Designing a minibinder against UPF0102 protein KHW56_06805

The surface this binder covers consists of a helix, neighbouring strands and loops, and the C-terminal tail of UPF0102 protein KHW56_06805, from Bacillota. All structures and binding effects here are computed rather than measured, and may be mistaken.

Target sequence: MNALGRFGEDHAARWLQESGCTVLERGWRFGHGEIDLIILDGEDLAFVEVKTRSPDYLVRPAEAVGPAKRRKLIETALYYTMEHPEYSGYQPRFDVMEIVAQPADGSWSILEQTYWKGAFDVNGSL

Starting binder: MRERYRVTWIIRRSESSGDLLDDVVEILYRIADEMGISNLEVSLRRKREDGRDYYRLRIDFEREV

The predicted pose of the binder on its target:
Amino acid sequence: MNALGRFGEDHAARWLQESGCTVLERGWRFGHGEIDLIILDGEDLAFVEVKTRSPDYLVRPAEAVGPAKRRKLIETALYYTMEHPEYSGYQPRFDVMEIVAQPADGSWSILEQTYWKGAFDVNGSL
Amino acid sequence: MRERYRVTWIIRRSESSGDLLDDVVEILYRIADEMGISNLEVSLRRKREDGRDYYRLRIDFEREV
């Protein structure tokens, strides 16, 4: 993971904690799948994909997460839920956080942030 | 000692086809087999409330504690 991606993930984790969520995992892996963040948000167990990009994109991404990636994330999340049955009382949810950031002297400056709760599953709305 | 767990997952109907729902039950049984999880019961039911469809996935299983 490059420096921009690392910055974005660290920022997302901190922002979610400050928003009242509990961060359970960062970069959780099982087999060939990985989930950027796993959190508790109220009564939900959320699997968060963090997308960080620079502002030099000319076209907005058509979709936050494509079908193949979505399938992989869902499979990986199923492994997590069965591996950690202590969270069986929570409702699983898939989130996307998009962060647009640019270099600043020795750091990064966030230009935009959008957080979609329940961004995918079989529900196409945000 | 063996404990029993239930995961309930509310899945809203997608407006696009190509649903993971066609495969999710098979995936769960494969996962349980790989993880040595016993007494797996999976229920996937279509529901309708307020004119909207959704699916309720229930995963019941046991694990040694």
């Amino acid at each position: 993971m490059n420096a921009l991606g690392r910055f974005g993930e660290d920022h997302a984790a901190r922002w979610l904690q400050e928003s009242g969520c509990t961060v359970l995992e960062r970069g959780w892996r099982f087999g060939h799948g990985e989930i950027d963040l796993i959190i508790l948000d109220g009564e939900d167990l959320a699997f968060v994909e963090v997308k960080t990009r620079s502002p030099d994109y000319l076209v907005r991404p058509a979709e936050a997460v494509g079908p193949a990636k979505r399938r992989k994330l869902i499979e990986t999340a199923l492994y997590y839920t069965m591996e950690h049955p202590e969270y069986s009382g929570y409702q699983p949810r898939f989130d996307v956080m998009e962060i647009v950031a640019q270099p600043a002297d020795g750091s990064w400056s966030i230009l935009e942030q959008t957080y979609w709760k329940g961004a995918f599953d079989v529900n196409g709305s945000l | 000692m063996r404990e029993r767990y239930r995961v309930t997952w509310i899945i809203r109907r997608s407006e696009s086809s190509g649903d993971l729902l066609d495969d999710v039950v098979e995936i769960l049984y494969r996962i349980a087999d790989e993880m040595g999880i016993s007494n797996l019961e999976v229920s996937l039911r279509r529901k309708r409330e307020d004119g909207r469809d959704y699916y309720r996935l229930r995963i019941d299983f046991e694990r040694e504690v």

Each mutant carries substitutions in the binder and is compared with the reference, the best design so far.

Q: What do R to H at position 6 and E to I at position 34 do?

A: Predicted affinity holds steady. In the first strand, H6 gains a backbone hydrogen bond to target S88, which arginine only grazes. In the helix, I34 replaces a hydrogen bond to target Y79 with nonpolar contact. Neither is kept.

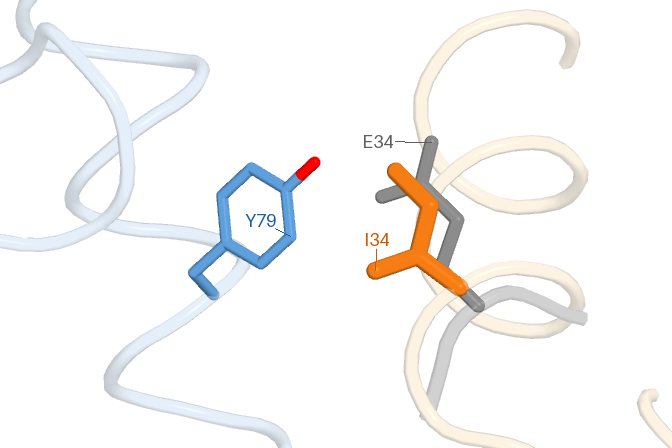
E to I at position 34 beside target Y79, with the old side chain gray, the new one orange and target residues blue. Here and below, any dashes link polar atoms that lie close in one sampled model; the discussion ignores those that don't recur across predictions.

Q: What about D to R at position 50?

A: The predicted effect is neutral. Neither residue makes lasting target contact from this loop, which probably explains why reversing the charge is tolerated.

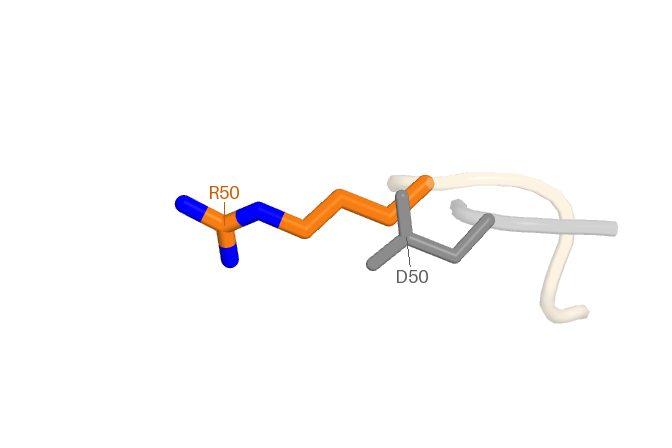
D to R at position 50, with the old binder laid onto the new pose and no target residue close enough to draw.

Q: How does L to V at position 20 fare?

A: Predicted affinity is about the same. Leucine in this loop rests against target I74, while the shorter valine also meets R71 and V122. The wider contact brings no evident benefit, so the reference stands.

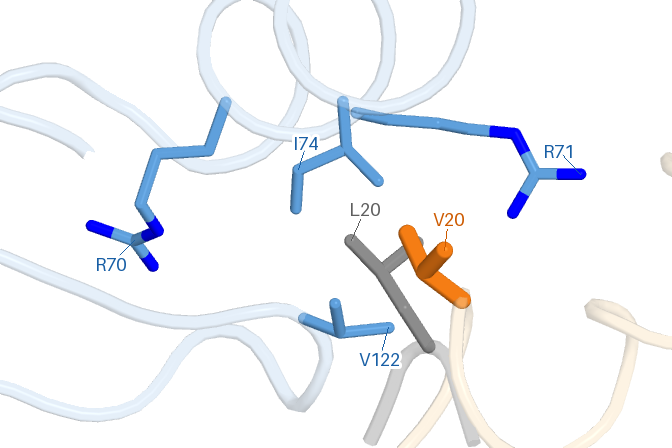
L to V at position 20, with target R70, R71, I74 and V122.

Q: What follows from R to F at position 12?

A: Predicted affinity falls. Arginine has no steady target partner, whereas F12 makes a backbone hydrogen bond to target N123. However, binder I11 loses contact with target D121, so the ring may unsettle this end of the strand.

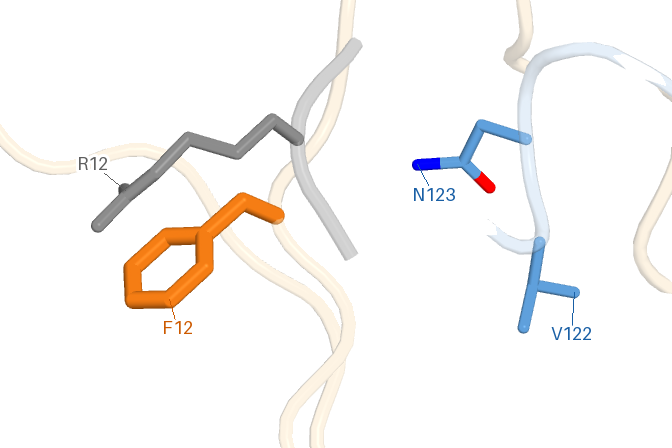
R to F at position 12, with target V122 and N123.

Q: What happens with A to F at position 32 and R to E at position 63?

A: The predicted effect is strongly negative, and the mutant cannot be placed reliably. In the reference, helix residue A32 grazes target M82, while strand residue R63 lies against target P85 and hydrogen-bonds to the backbone of M82 and E83. A bulky ring could crowd the helix, and glutamate cannot donate those bonds. Either might be responsible.

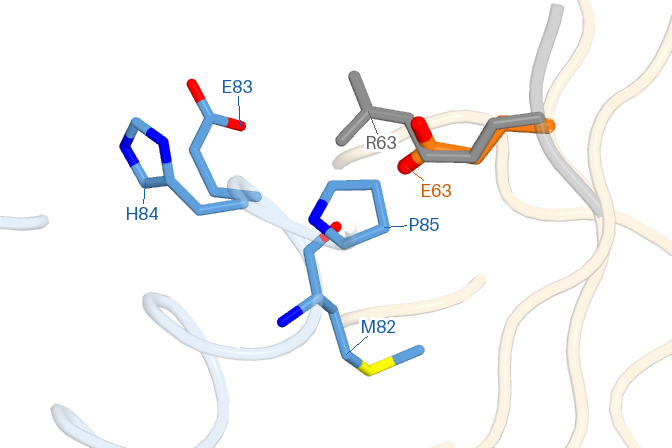
R to E at position 63, laid onto the earlier pose, with target M82, E83, H84 and P85.

Q: And L to F at position 21 with L to I at position 40?

A: Predicted affinity drops. Both sit in loops: position 21 loses its faint contact with target V122, while position 40 still just brushes target M82. Elsewhere, binder V7 and I37 lose contact with target S88 and M82, suggesting a shifted fit that cannot be assigned to either substitution.

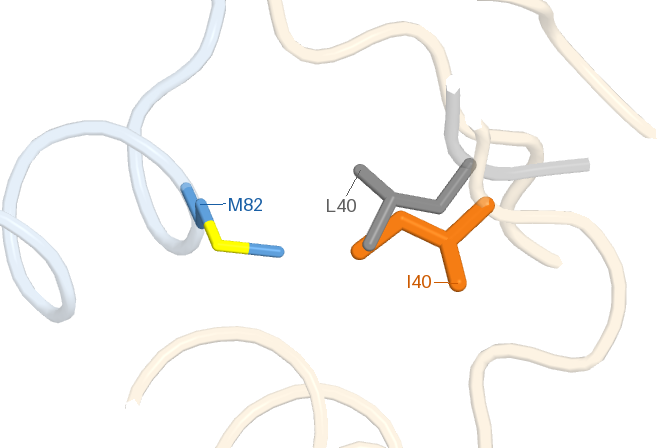
L to I at position 40, with target M82.

Q: What does W to K at position 9 do?

A: Predicted affinity falls sharply, and no dependable binding pose emerges. From the first strand, tryptophan nestles against target L78, P92 and F94. This hydrophobic patch probably needs the broad ring, and a narrow, charged lysine would cover it poorly.

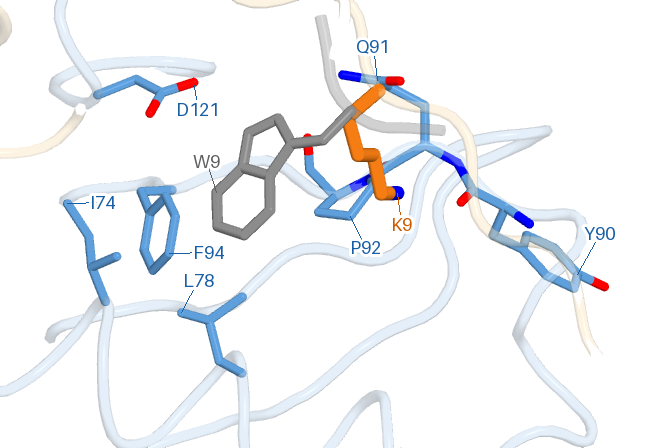
W to K at position 9, laid onto the earlier pose, with target residues including L78, P92 and F94.

Q: How about A to N at position 32?

A: The predicted effect is negative. The light contact with target M82 disappears, and binder I11 leaves target D121, although other contacts form around the target helix. Together with the phenylalanine mutant, this suggests that position 32 suits a small side chain.

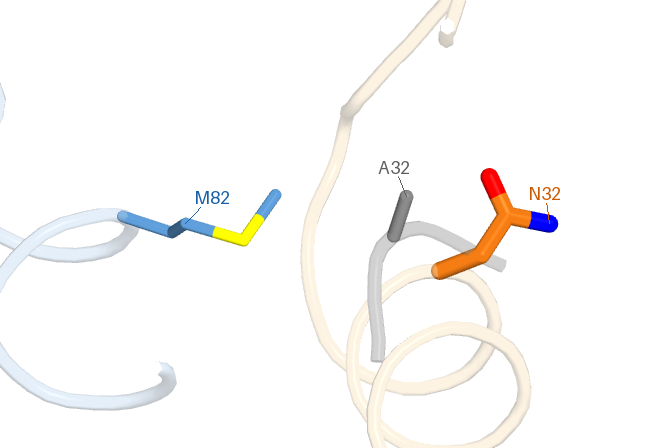
A to N at position 32, with target M82.

Q: What comes of E to M at position 34?

A: Predicted affinity hardly changes, and glutamate stays. Methionine gives up the hydrogen bond to target Y79 and leans on target F30. As with isoleucine, nonpolar contact seems an adequate replacement.

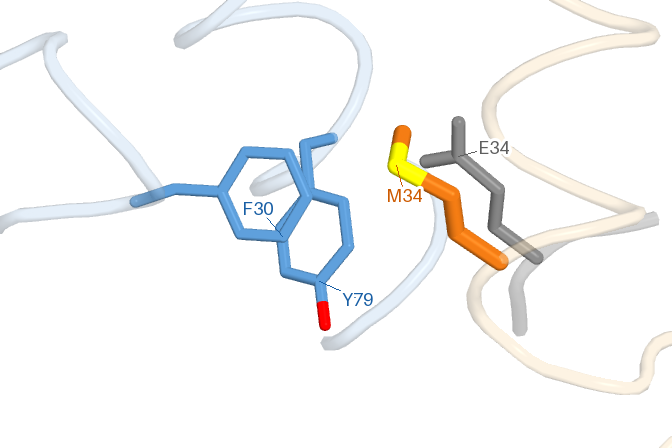
E to M at position 34, with target F30 and Y79.

Q: What do Y to H at position 5 and F to L at position 61 do?

A: Together they lower predicted affinity. Both are strand positions facing target P85. H5 keeps that contact, but L61 retains only target M82, and binder I37 and E34 also lose contacts. Reduced aromatic cover of the proline is a plausible cause, though neither substitution is tested alone.

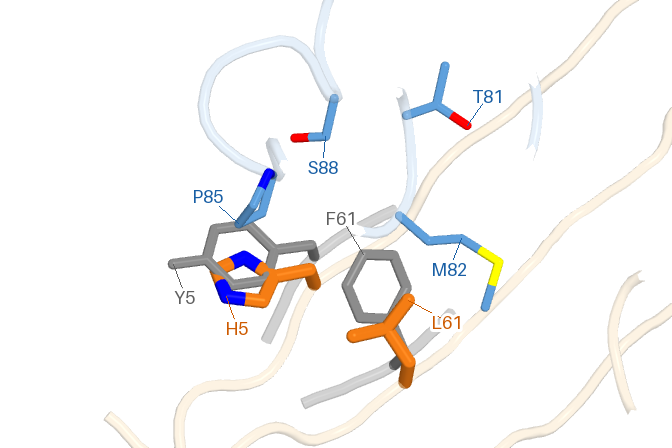
F to L at position 61 and Y to H at position 5, with target T81, M82, P85 and S88.

Q: What about R to P at position 12 with S to D at position 14?

A: The pair has a negative predicted effect. P12 gains contact with target D121, and loop position 14 goes from brushing target N123 to brushing R70. Meanwhile, binder I10 loses its backbone hydrogen bond to target Q91, and I11 leaves target D121 and V122. Proline may distort the strand, but aspartate could contribute.

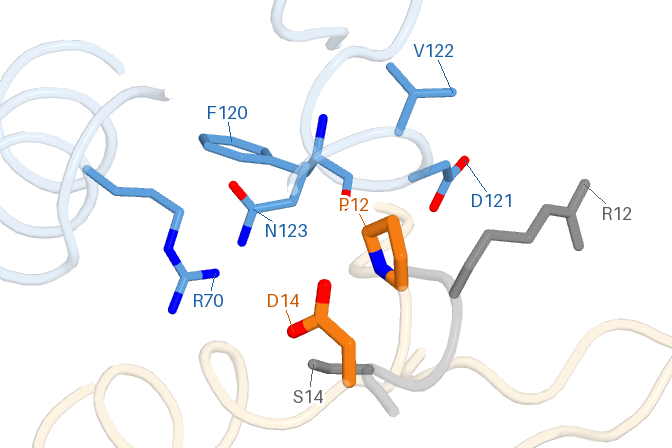
R to P at position 12 and S to D at position 14, with target R70 and F120 through N123.

Q: How does L to A at position 28 fare?

A: Predicted affinity stays level, so leucine remains. Leucine lies against target L78, which alanine scarcely reaches. Its helix neighbours I27 and I31 gain target contacts, perhaps compensating.

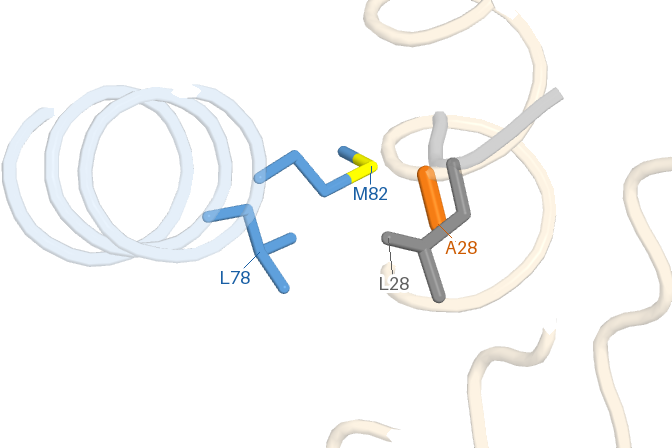
L to A at position 28, with target L78 and M82.

Q: What follows from S to R at position 16?

A: Predicted affinity rises, and this mutant becomes the reference. Serine has no stable target contact, while the longer arginine lightly touches target N123, S125 and L126. Binder R12 also gains a backbone hydrogen bond to N123. The loop may now engage the target's tail better.

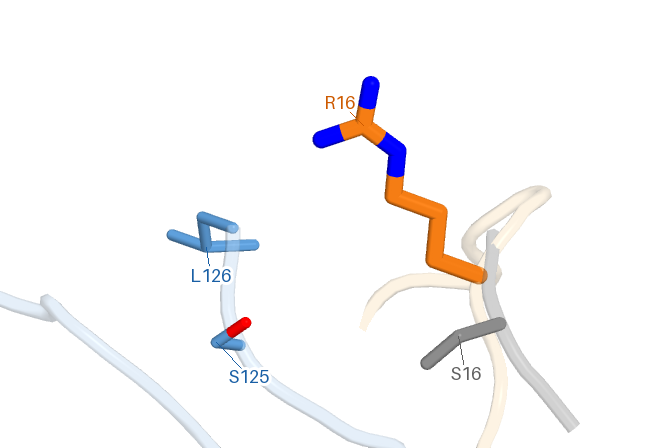
S to R at position 16, with target S125 and L126.

Q: What happens with M to R at position 35?

A: The predicted effect is neutral, and methionine stays. From the helix, it lies against target Y79, M82 and E83. Arginine keeps Y79, adds F30 and forms a salt bridge with E83. Losing M82, along with the hydrogen bonds from binder W9 to target D121 and R12 to N123, may offset these gains.

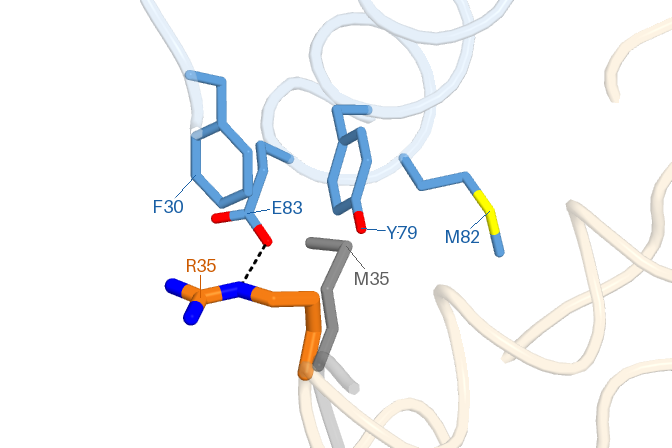
M to R at position 35, with target F30, Y79, M82 and E83.

Q: And L to V at position 20 with L to I at position 28?

A: Predicted affinity rises, and both join R16 in the reference. V20 keeps the contacts leucine now has with target R71, I74 and V122. I28 adds target M82 to L78, plausibly fitting this nonpolar surface better, and binder S14, L21 and V24 gain contacts with the target's tail. Valine alone was neutral before R16 arrived, but that does not isolate isoleucine's contribution here.

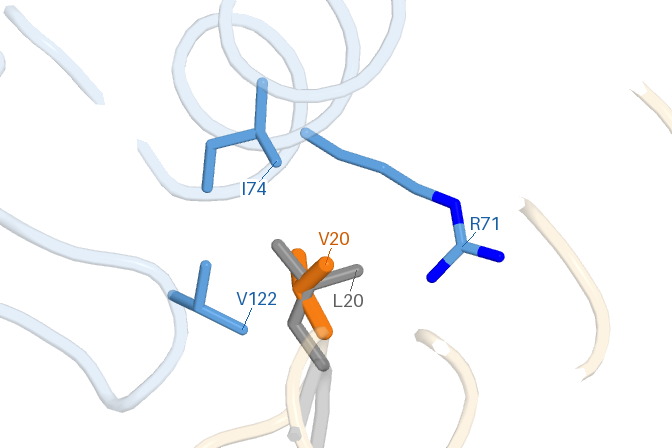
L to V at position 20, with target R71, I74 and V122.

Q: What does F to Y at position 61 do?

A: Predicted affinity declines. The added hydroxyl hydrogen-bonds to the backbone of target M82, but the ring leaves P85, and binder V7, W9 and L21 lose target interactions. Leucine here also loses P85, suggesting that covering it matters more than the new bond.

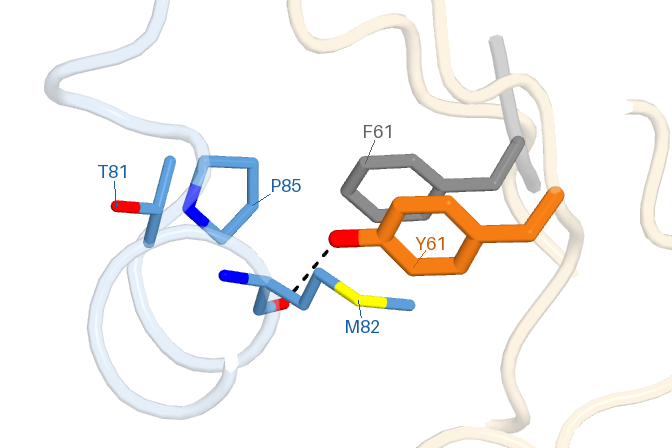
F to Y at position 61, with target T81, M82 and P85.

Q: How do R to P at position 12 and M to R at position 35 fare?

A: The predicted effect is large and negative. P12 keeps the backbone hydrogen bond to target N123, and R35 forms a salt bridge with target E83 but leaves Y79 and M82. Binder W9, S14 and L21 lose hydrogen bonds to the target's tail. R35 alone was tolerated in an earlier reference, so proline is the likelier cause, though unproven.

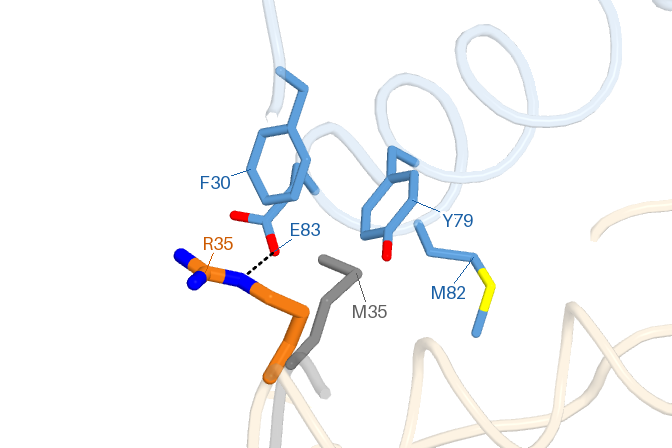
M to R at position 35, with target F30, Y79, M82 and E83.

Q: What comes of L to K at position 21?

A: The predicted effect is positive, and lysine is kept. Leucine touches target V122 and N123 and shares a backbone hydrogen bond with V122, whereas lysine has no lasting target contact. Instead, binder G18 and D19 make backbone hydrogen bonds to target N123 and G124, and V20 moves from target R71 and I74 to N123. Lysine probably prefers solvent, letting the loop pair differently with the tail.

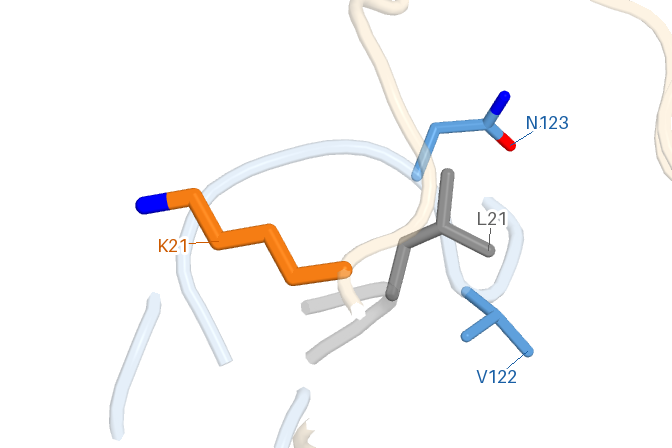
L to K at position 21, with target V122 and N123.

This mutant is the best design overall, with predicted affinity far above the start. It carries R16, V20, K21 and I28.

Final binder: MRERYRVTWIIRRSERSGDVKDDVVEIIYRIADEMGISNLEVSLRRKREDGRDYYRLRIDFEREV

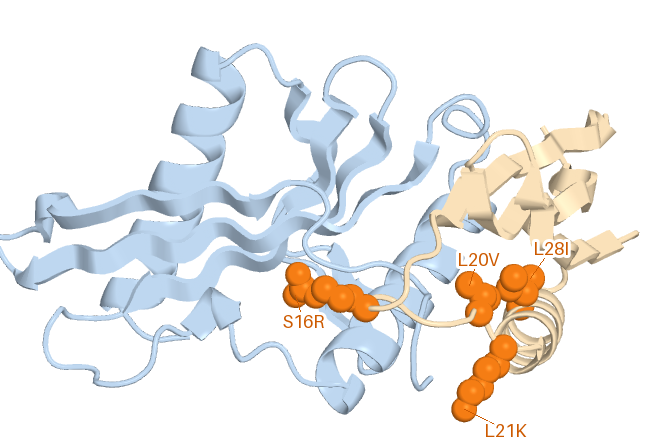
The final complex, with the target pale blue, the binder pale orange and the changed side chains as orange spheres.

For this target, the predictions favor a hydrophobic centre: binder W9 against target L78, P92 and F94, and I28 and I31 against target L78 and M82. Binder F61 covers target M82 and P85, while R63 donates hydrogen bonds to the nearby target backbone and pairs with E83. Positions 34 and 35 accept charged or nonpolar side chains.

The predictions also favor backbone hydrogen bonds from the binder's first strand and following loop to target Q91, N123 and G124, with basic residues at binder positions 16 and 21. They argue against lysine at 9, phenylalanine at 12, asparagine at 32 and tyrosine at 61. Proline at 12, phenylalanine at 32, leucine at 61 and glutamate at 63 also look worth avoiding, though each appears only in paired substitutions.